The target is a phage head-tail joining protein domain-containing protein from Planctomycetota, and the sequence used may be a single domain of it. The site runs along its N-terminal helical stretch and onto neighboring strands and a loop, where it meets a 74-residue minibinder with two helices.

Target sequence: MADLLEQAASWLGRMRNAHLARAVTYQRGGQSVDLSATLGSTDYQVADESGLTVQAVATDFLIAADRLVLDGIRTLPRPGDRIRLADGERVKVYEVLDLAGGGHFRPSDPYGQTLRIHTKQVDEES

Starting binder: DEDLRDKARIFLKELEEFDRFLKRRYGEEVAPPPGDGDDDDEEEEEDKVIRRIMKGLRIFIRKIRKYLKEYERD

In silico complex, binder last:
Amino acid sequence: MADLLEQAASWLGRMRNAHLARAVTYQRGGQSVDLSATLGSTDYQVADESGLTVQAVATDFLIAADRLVLDGIRTLPRPGDRIRLADGERVKVYEVLDLAGGGHFRPSDPYGQTLRIHTKQVDEES
Amino acid sequence: DEDLRDKARIFLKELEEFDRFLKRRYGEEVAPPPGDGDDDDEEEEEDKVIRRIMKGLRIFIRKIRKYLKEYERD
């Protein structure tokens, strides 16, 4: 089973990178790095002020952990970091956020090769 | 081992989520209606890649589910 999980993690990383990844710019303050990222989504629930459960959806960016390097220093995602994604003539801007106390990223495989970063769109530029 | 099973459960959820993502984004494009007999042998090269990815993904999901199910029966 351990070999199967490692094979699956490696295979998934290769398939994402070769066929599904899109170019994005990861930003923190005045620093940035261009990355290959695959899009995903995470459903989560928040309570509104009346106590009713409201469904929300995070936009996830899946990146190779060893490519998140800012100012020459390998780092992890932080809340408030931003990701820019070109979408035709528009650039969508996403911000890394905590999913109602559930964290702002997680490993996407048991070996930490891929990080799943939770975001929401905060802007769109032309 | 309990640690290995925990890793398998966590990763299974990630694989299943990716399978749902691919179906939502590419499902109708990957499984188009039957063709009318025109020669389209090259038109769906990207769709062939996505179908191969989805097939491989489901093979891993099935194997991990079987492993976890056998553990629970013991």

All structures and binding effects here are model predictions, and experiments might show something different. Each mutant is built on the current lead, initially the starting binder, and compared with it.

K7S+E14L alters the binder's first helix, where Lys7 rests on target Pro110 and Glu14 forms salt bridges with target Arg106 and Arg116 and a hydrogen bond to Ser108. Predicted affinity decreases sharply. The mutant has no reliable bound arrangement. Leucine cannot replace those polar interactions, a likely cost, though the shorter Ser7 may contribute.

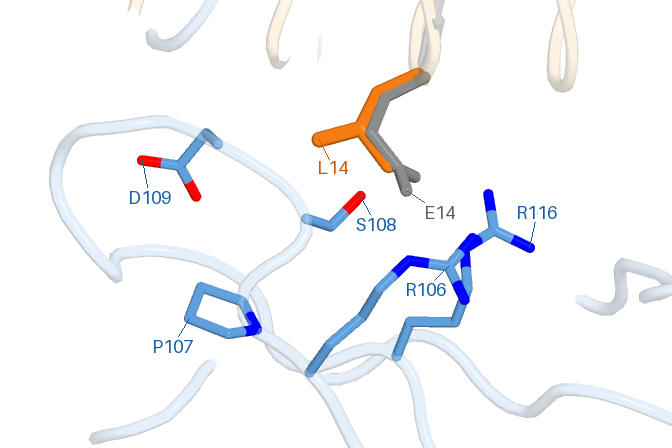
E14L, overlaid on the earlier design's pose near target Arg106, Ser108 and Arg116, with the old side chain gray, the new one orange and target residues blue. Dashes in these pictures mark polar contacts in a single prediction; the text follows the consensus of the predictions, so the two can differ.

R24Q+I64P replaces binder Arg24, which has no lasting target contact, and Ile64, which lies against target Leu5 from the second helix. The result is a large decrease in predicted affinity, and the binder cannot be placed with confidence. Proline probably disturbs the helix while also removing a hydrophobic contact.

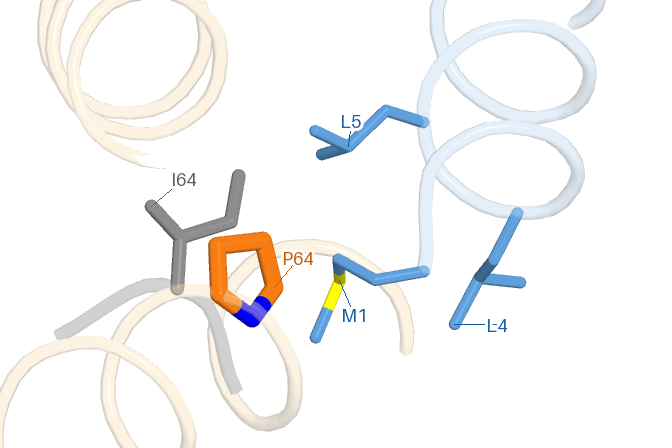
I64P beside target Met1, Leu4 and Leu5.

F11L+F21I exchanges two aromatic residues in the first helix. Binder Phe11 sits among target Leu5, Ala8, Ala9, Asp109 and Pro110, while Phe21 only grazes target Leu39. Predicted affinity increases, and this mutant becomes the current lead. Leu11 keeps the nonpolar partners but leaves Asp109, and Ile21 reaches target Leu20. Binder Leu4 and Leu15 gain contacts with target Leu5 and Leu12, respectively, and Glu14 trades target Arg106 for Arg16. The smaller side chains may let the helix seat better, though neither substitution can be credited alone.

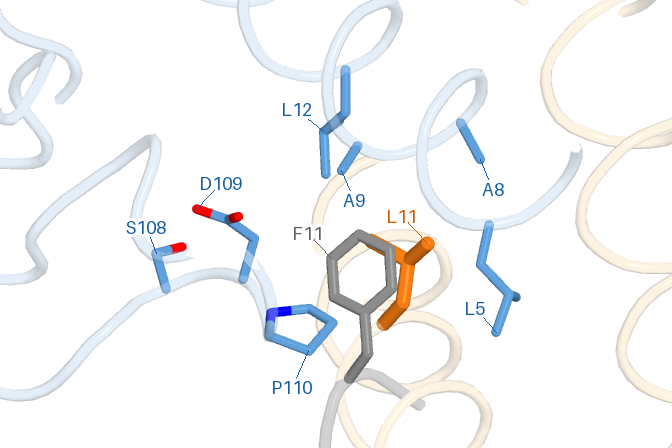
F11L among target Leu5, Ala8, Ala9, Asp109 and Pro110.

In I10W+L57T, the binder residues replaced are Ile10, touching target Asp109, and Leu57, touching target Trp11. Predicted affinity decreases. Trp10 spreads across target Pro107 through Pro110 and hydrogen-bonds to the Ser108 backbone, and Thr57 still meets Trp11, but binder Leu11 loses target Ala8. The bulky indole may shift the helix, or threonine may cover Trp11 less well than leucine.

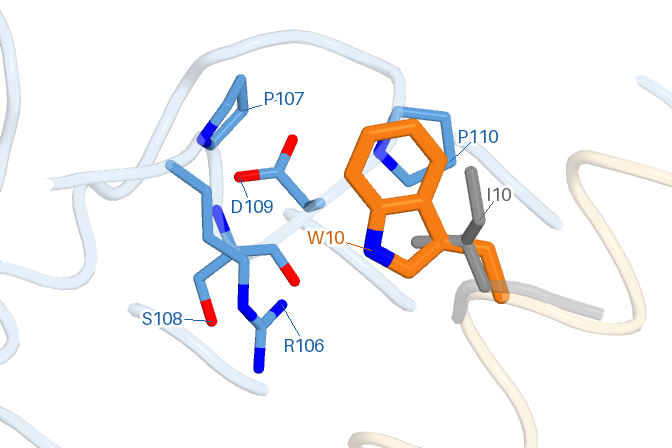
I10W beside target Pro107, Ser108, Asp109 and Pro110.

I53E+L57T puts polar residues in the second helix, where binder Ile53 contacts target Trp11, Met15 and His19, and Leu57 also leans on Trp11. Here predicted affinity decreases. Glu53 keeps its neighbors and hydrogen-bonds to His19, and Thr57 hydrogen-bonds to Trp11, while binder Phe18 loses that tryptophan. The new bonds probably do not repay the cost of burying polar groups on a largely hydrophobic surface.

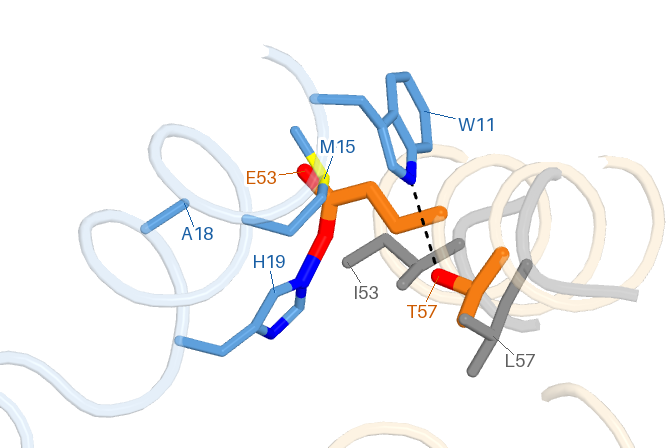
I53E+L57T facing target Trp11, Met15 and His19.

I21P+Y67F changes binder Ile21, which lies on target Leu20, and Tyr67, which lies on target Met1. A steep decrease in predicted affinity follows. Phe67 retains Met1, but Pro21 makes no stable contact. Binder Phe18 and Ile53 both lose target Trp11, and binder Glu17 loses its salt bridge to target Arg16. Such widespread losses suggest that proline distorts this part of the first helix.

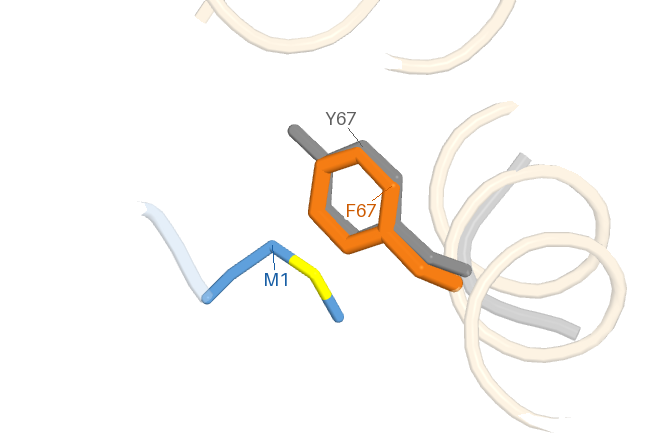
Y67F next to target Met1.

L11M+F60E involves both helices: binder Leu11 contacts target Leu5, Ala8, Ala9 and Pro110, and Phe60 covers target Leu4, Ala8 and Trp11. Predicted affinity decreases. Met11 keeps the leucine's partners and adds target Asp109, whereas Glu60 has no persistent contact. Exchanging an aromatic ring for a carboxylate on this nonpolar patch is the likelier cause.

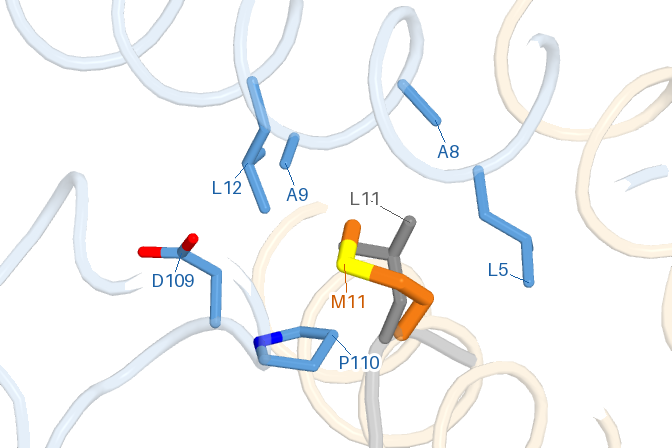
L11M among target Leu5, Ala8, Ala9, Asp109 and Pro110.

L15R+F18N targets the middle of the first helix. Binder Leu15 touches target Leu12, and Phe18 spans target Trp11, Leu12, Met15, Arg16 and Leu20. Predicted affinity decreases greatly, and no dependable complex emerges. The pair probably strips the hydrophobic center from the interface, and Arg15 may also bring positive charge near target Arg16.

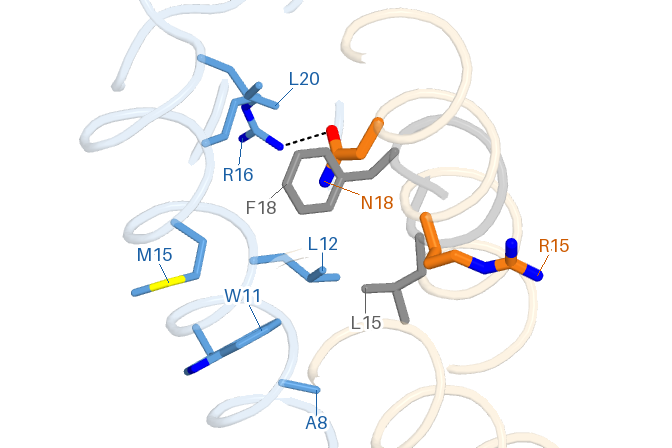
L15R+F18N with target Trp11, Leu12, Met15, Arg16 and Leu20.

K7F+R25Y introduces aromatic rings at binder Lys7, which lies along target Pro110 and Tyr111, and Arg25, which brushes target Leu20. For this pair, predicted affinity decreases. Phe7 keeps Pro110 and trades Tyr111 for target Leu5, while Tyr25 finds no steady partner. Binder Glu17 gains a hydrogen bond to the backbone of target Ser41 but also approaches target Asp60. That repulsion and the lost Tyr111 contact may both count against it.

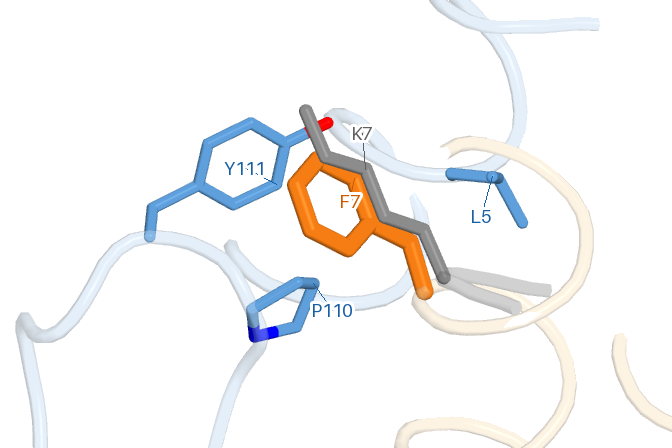
K7F near target Leu5, Pro110 and Tyr111.

E17L+R25E replaces binder Glu17, salt-bridged to target Arg16 and Arg116, along with Arg25 at the edge of target Leu20. Predicted affinity decreases. Leu17 only skims target Arg106 and Arg116, and Glu25 holds no contact. Binder Phe18 also loses target Trp11, and Ile21 loses Leu20. The acid at position 17 probably helps hold the helix in place against the arginines.

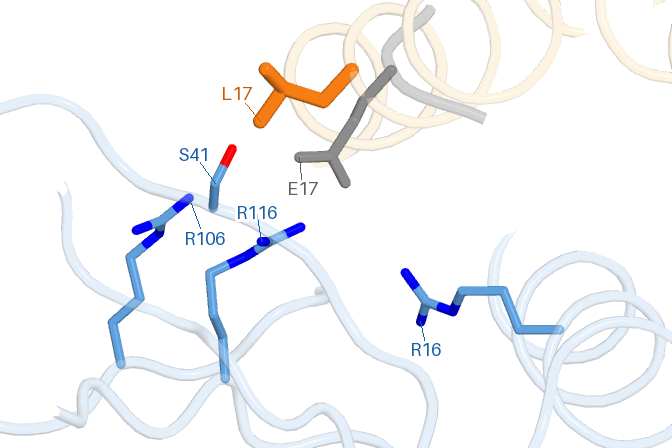
E17L near target Arg16, Arg106 and Arg116.

K13P+Y67F changes binder Lys13, which has no regular target partner, and Tyr67, which rests on target Met1. Predicted affinity increases, so both substitutions join the current lead. Pro13 stays off the target and Phe67 keeps Met1. Binder Ile10 gains target Pro110, while binder Leu4 loses target Leu5. These small shifts do not explain the gain, and neither substitution is tested alone. The result does suggest that Pro21 was the main liability in I21P+Y67F, and that the cost of a helical proline depends on its position.

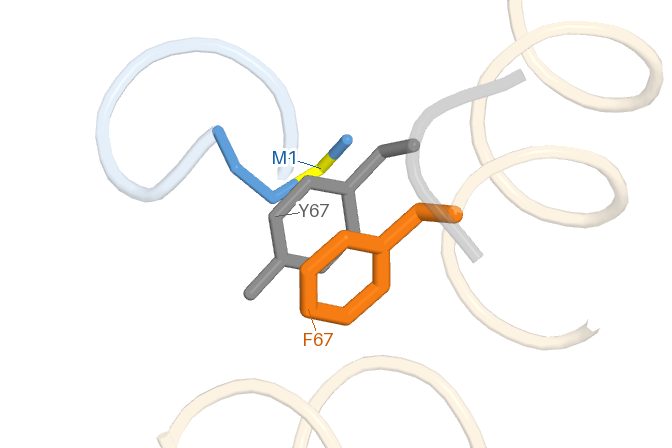
Y67F alongside target Met1.

I10W+I53E alters binder Ile10, now on target Asp109 and Pro110, and Ile53, on target Trp11, Met15 and His19. There is a large decrease in predicted affinity. Trp10 adds target Pro107 and a hydrogen bond to its backbone, and Glu53 hydrogen-bonds to Trp11 but leaves His19. Binder Glu14 regains target Arg106. Burying an acid at position 53 again looks costly, and the tryptophan may add to the penalty.

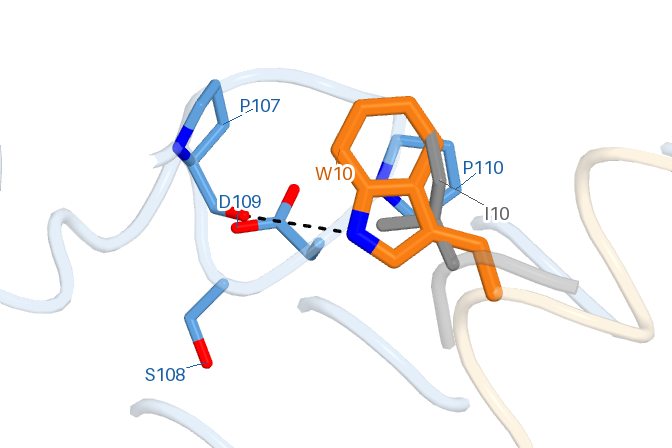
I10W with target Pro107, Asp109 and Pro110.

I10W+G35R pairs the same change at binder Ile10, beside target Asp109 and Pro110, with one at Gly35, a binder loop residue without steady target contact. Predicted affinity decreases. Trp10 again bonds to the backbone of target Pro107 and binder Glu14 reaches target Arg106, while Arg35 stays clear. This points toward tryptophan as a poor fit, although losing glycine could also strain the loop.

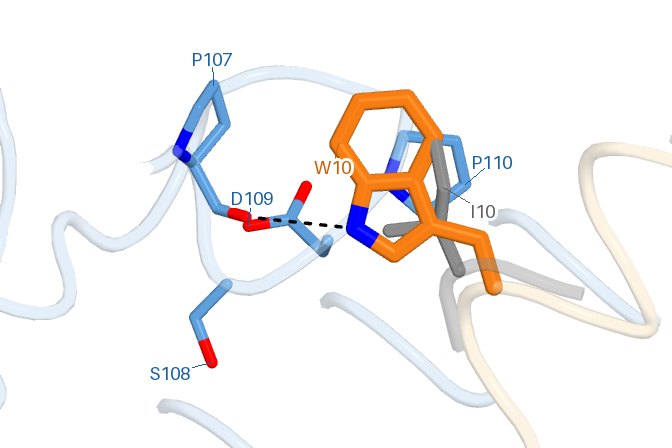
I10W against the target segment from Pro107 to Pro110.

With I10W+L15V, binder Ile10 on target Asp109 and Pro110 changes together with Leu15 on target Leu12. Predicted affinity decreases sharply. Trp10 makes the same loop contacts, but Val15 hardly reaches Leu12. Valine is shorter than leucine and less favorable in a helix, which may explain why this mutant fares worse than I10W+G35R.

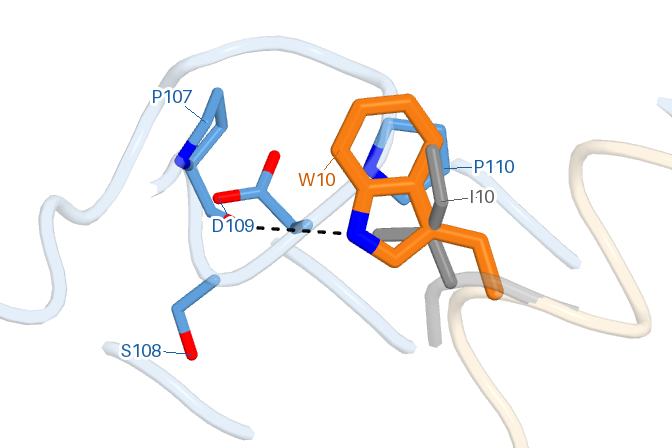
I10W beside target Pro107, Ser108, Asp109 and Pro110.

I10W+R51I replaces binder Ile10, against target Asp109 and Pro110, and Arg51, a second-helix residue with no sustained target contact. The outcome is a decrease in predicted affinity. Trp10 once more engages target Pro107, and Ile51 stays away from the interface. Tryptophan now accompanies a loss with every partner substitution, so it is probably unfavorable, though its contacts do not show why.

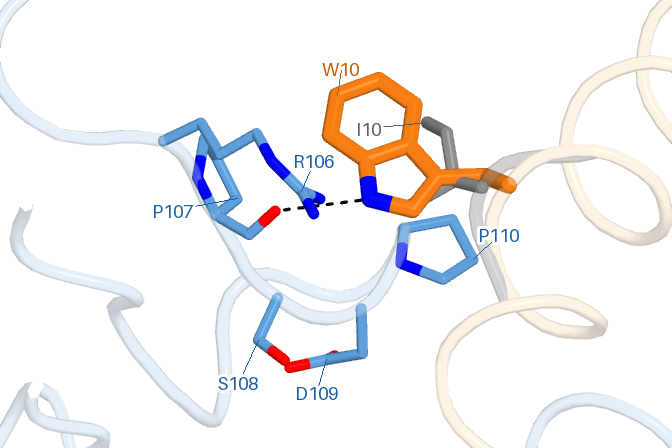
I10W near target Arg106 through Pro110.

L4T+K66A acts near the binder's two ends, where Leu4 touches target Met1 and Ala2, and Lys66 has no stable contact. Predicted affinity is essentially unchanged, and the current lead stays. Thr4 keeps Met1 but gives up Ala2, and Ala66 remains off the target. These peripheral positions appear to tolerate smaller side chains.

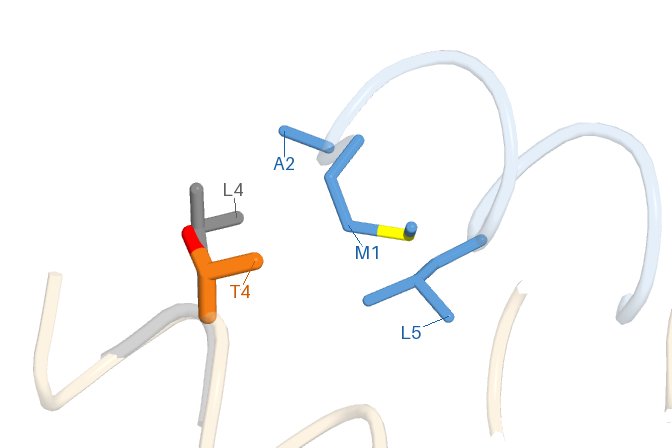
L4T near target Met1, Ala2 and Leu5.

A8I+I10F enlarges binder Ala8, which faces target Leu5, and Ile10, which meets target Asp109 and Pro110. Predicted affinity decreases by a wide margin. Ile8 still touches Leu5, and Phe10 covers target Pro107 through Pro110. However, binder Leu11 loses target Ala8, binder Phe60 loses target Trp11, and binder Leu4 moves from target Ala2 to Leu5. The added bulk may wedge the binder away from the target's helix.

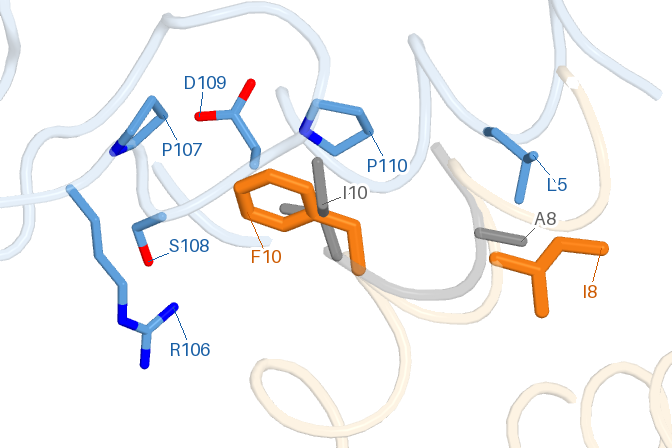
A8I+I10F with target Leu5 and Pro107 through Pro110.

The best design overall carries F11L+K13P+F21I+Y67F. Its predicted affinity increases greatly over the starting binder, and its interface is modelled with confidence.

Final binder: DEDLRDKARILLPELEEFDRILKRRYGEEVAPPPGDGDDDDEEEEEDKVIRRIMKGLRIFIRKIRKFLKEYERD

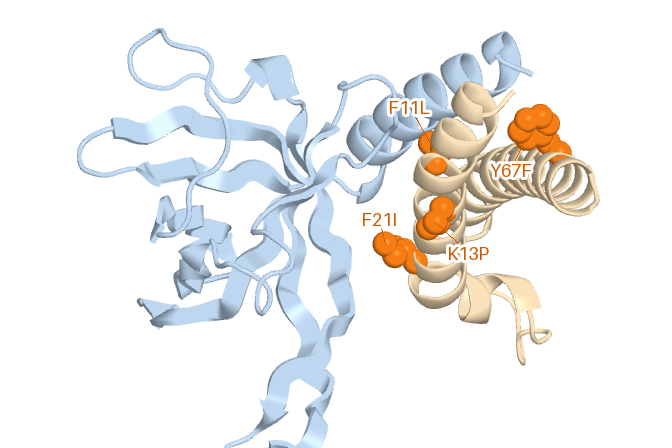
The whole final complex, with the target pale blue, the binder pale orange and side chains that differ from the start as orange spheres.

For this target, the predictions favor hydrophobic coverage of the N-terminal helical face, flanked by acids, although paired substitutions leave each position's contribution inferred. On the binder's first helix, that means a small Ala8 against target Leu5, a medium aliphatic Leu11 beside target Ala8 and Ala9, Leu15 long enough to reach target Leu12, an aromatic Phe18 at the center, and Ile21 on target Leu20. On the second, binder Ile53, Leu57 and Phe60 give nonpolar cover to target Trp11, while Ile64 and Phe67 meet target Leu5 and Met1.

Along the polar flank, the predictions favor binder Glu14 and Glu17 opposite target Arg16 and Arg116, with Lys7 and a modestly sized Ile10 against the target loop around Pro110. They disfavor aromatic bulk at binder position 10, polar or charged residues on the hydrophobic face, removal of either glutamate, and proline at the contacting positions 21 and 64, although the non-contacting Pro13 is accommodated. Extra hydrogen bonds and broader loop contact repeatedly accompany lower predicted affinity, so preserving the hydrophobic fit and the salt bridges comes first.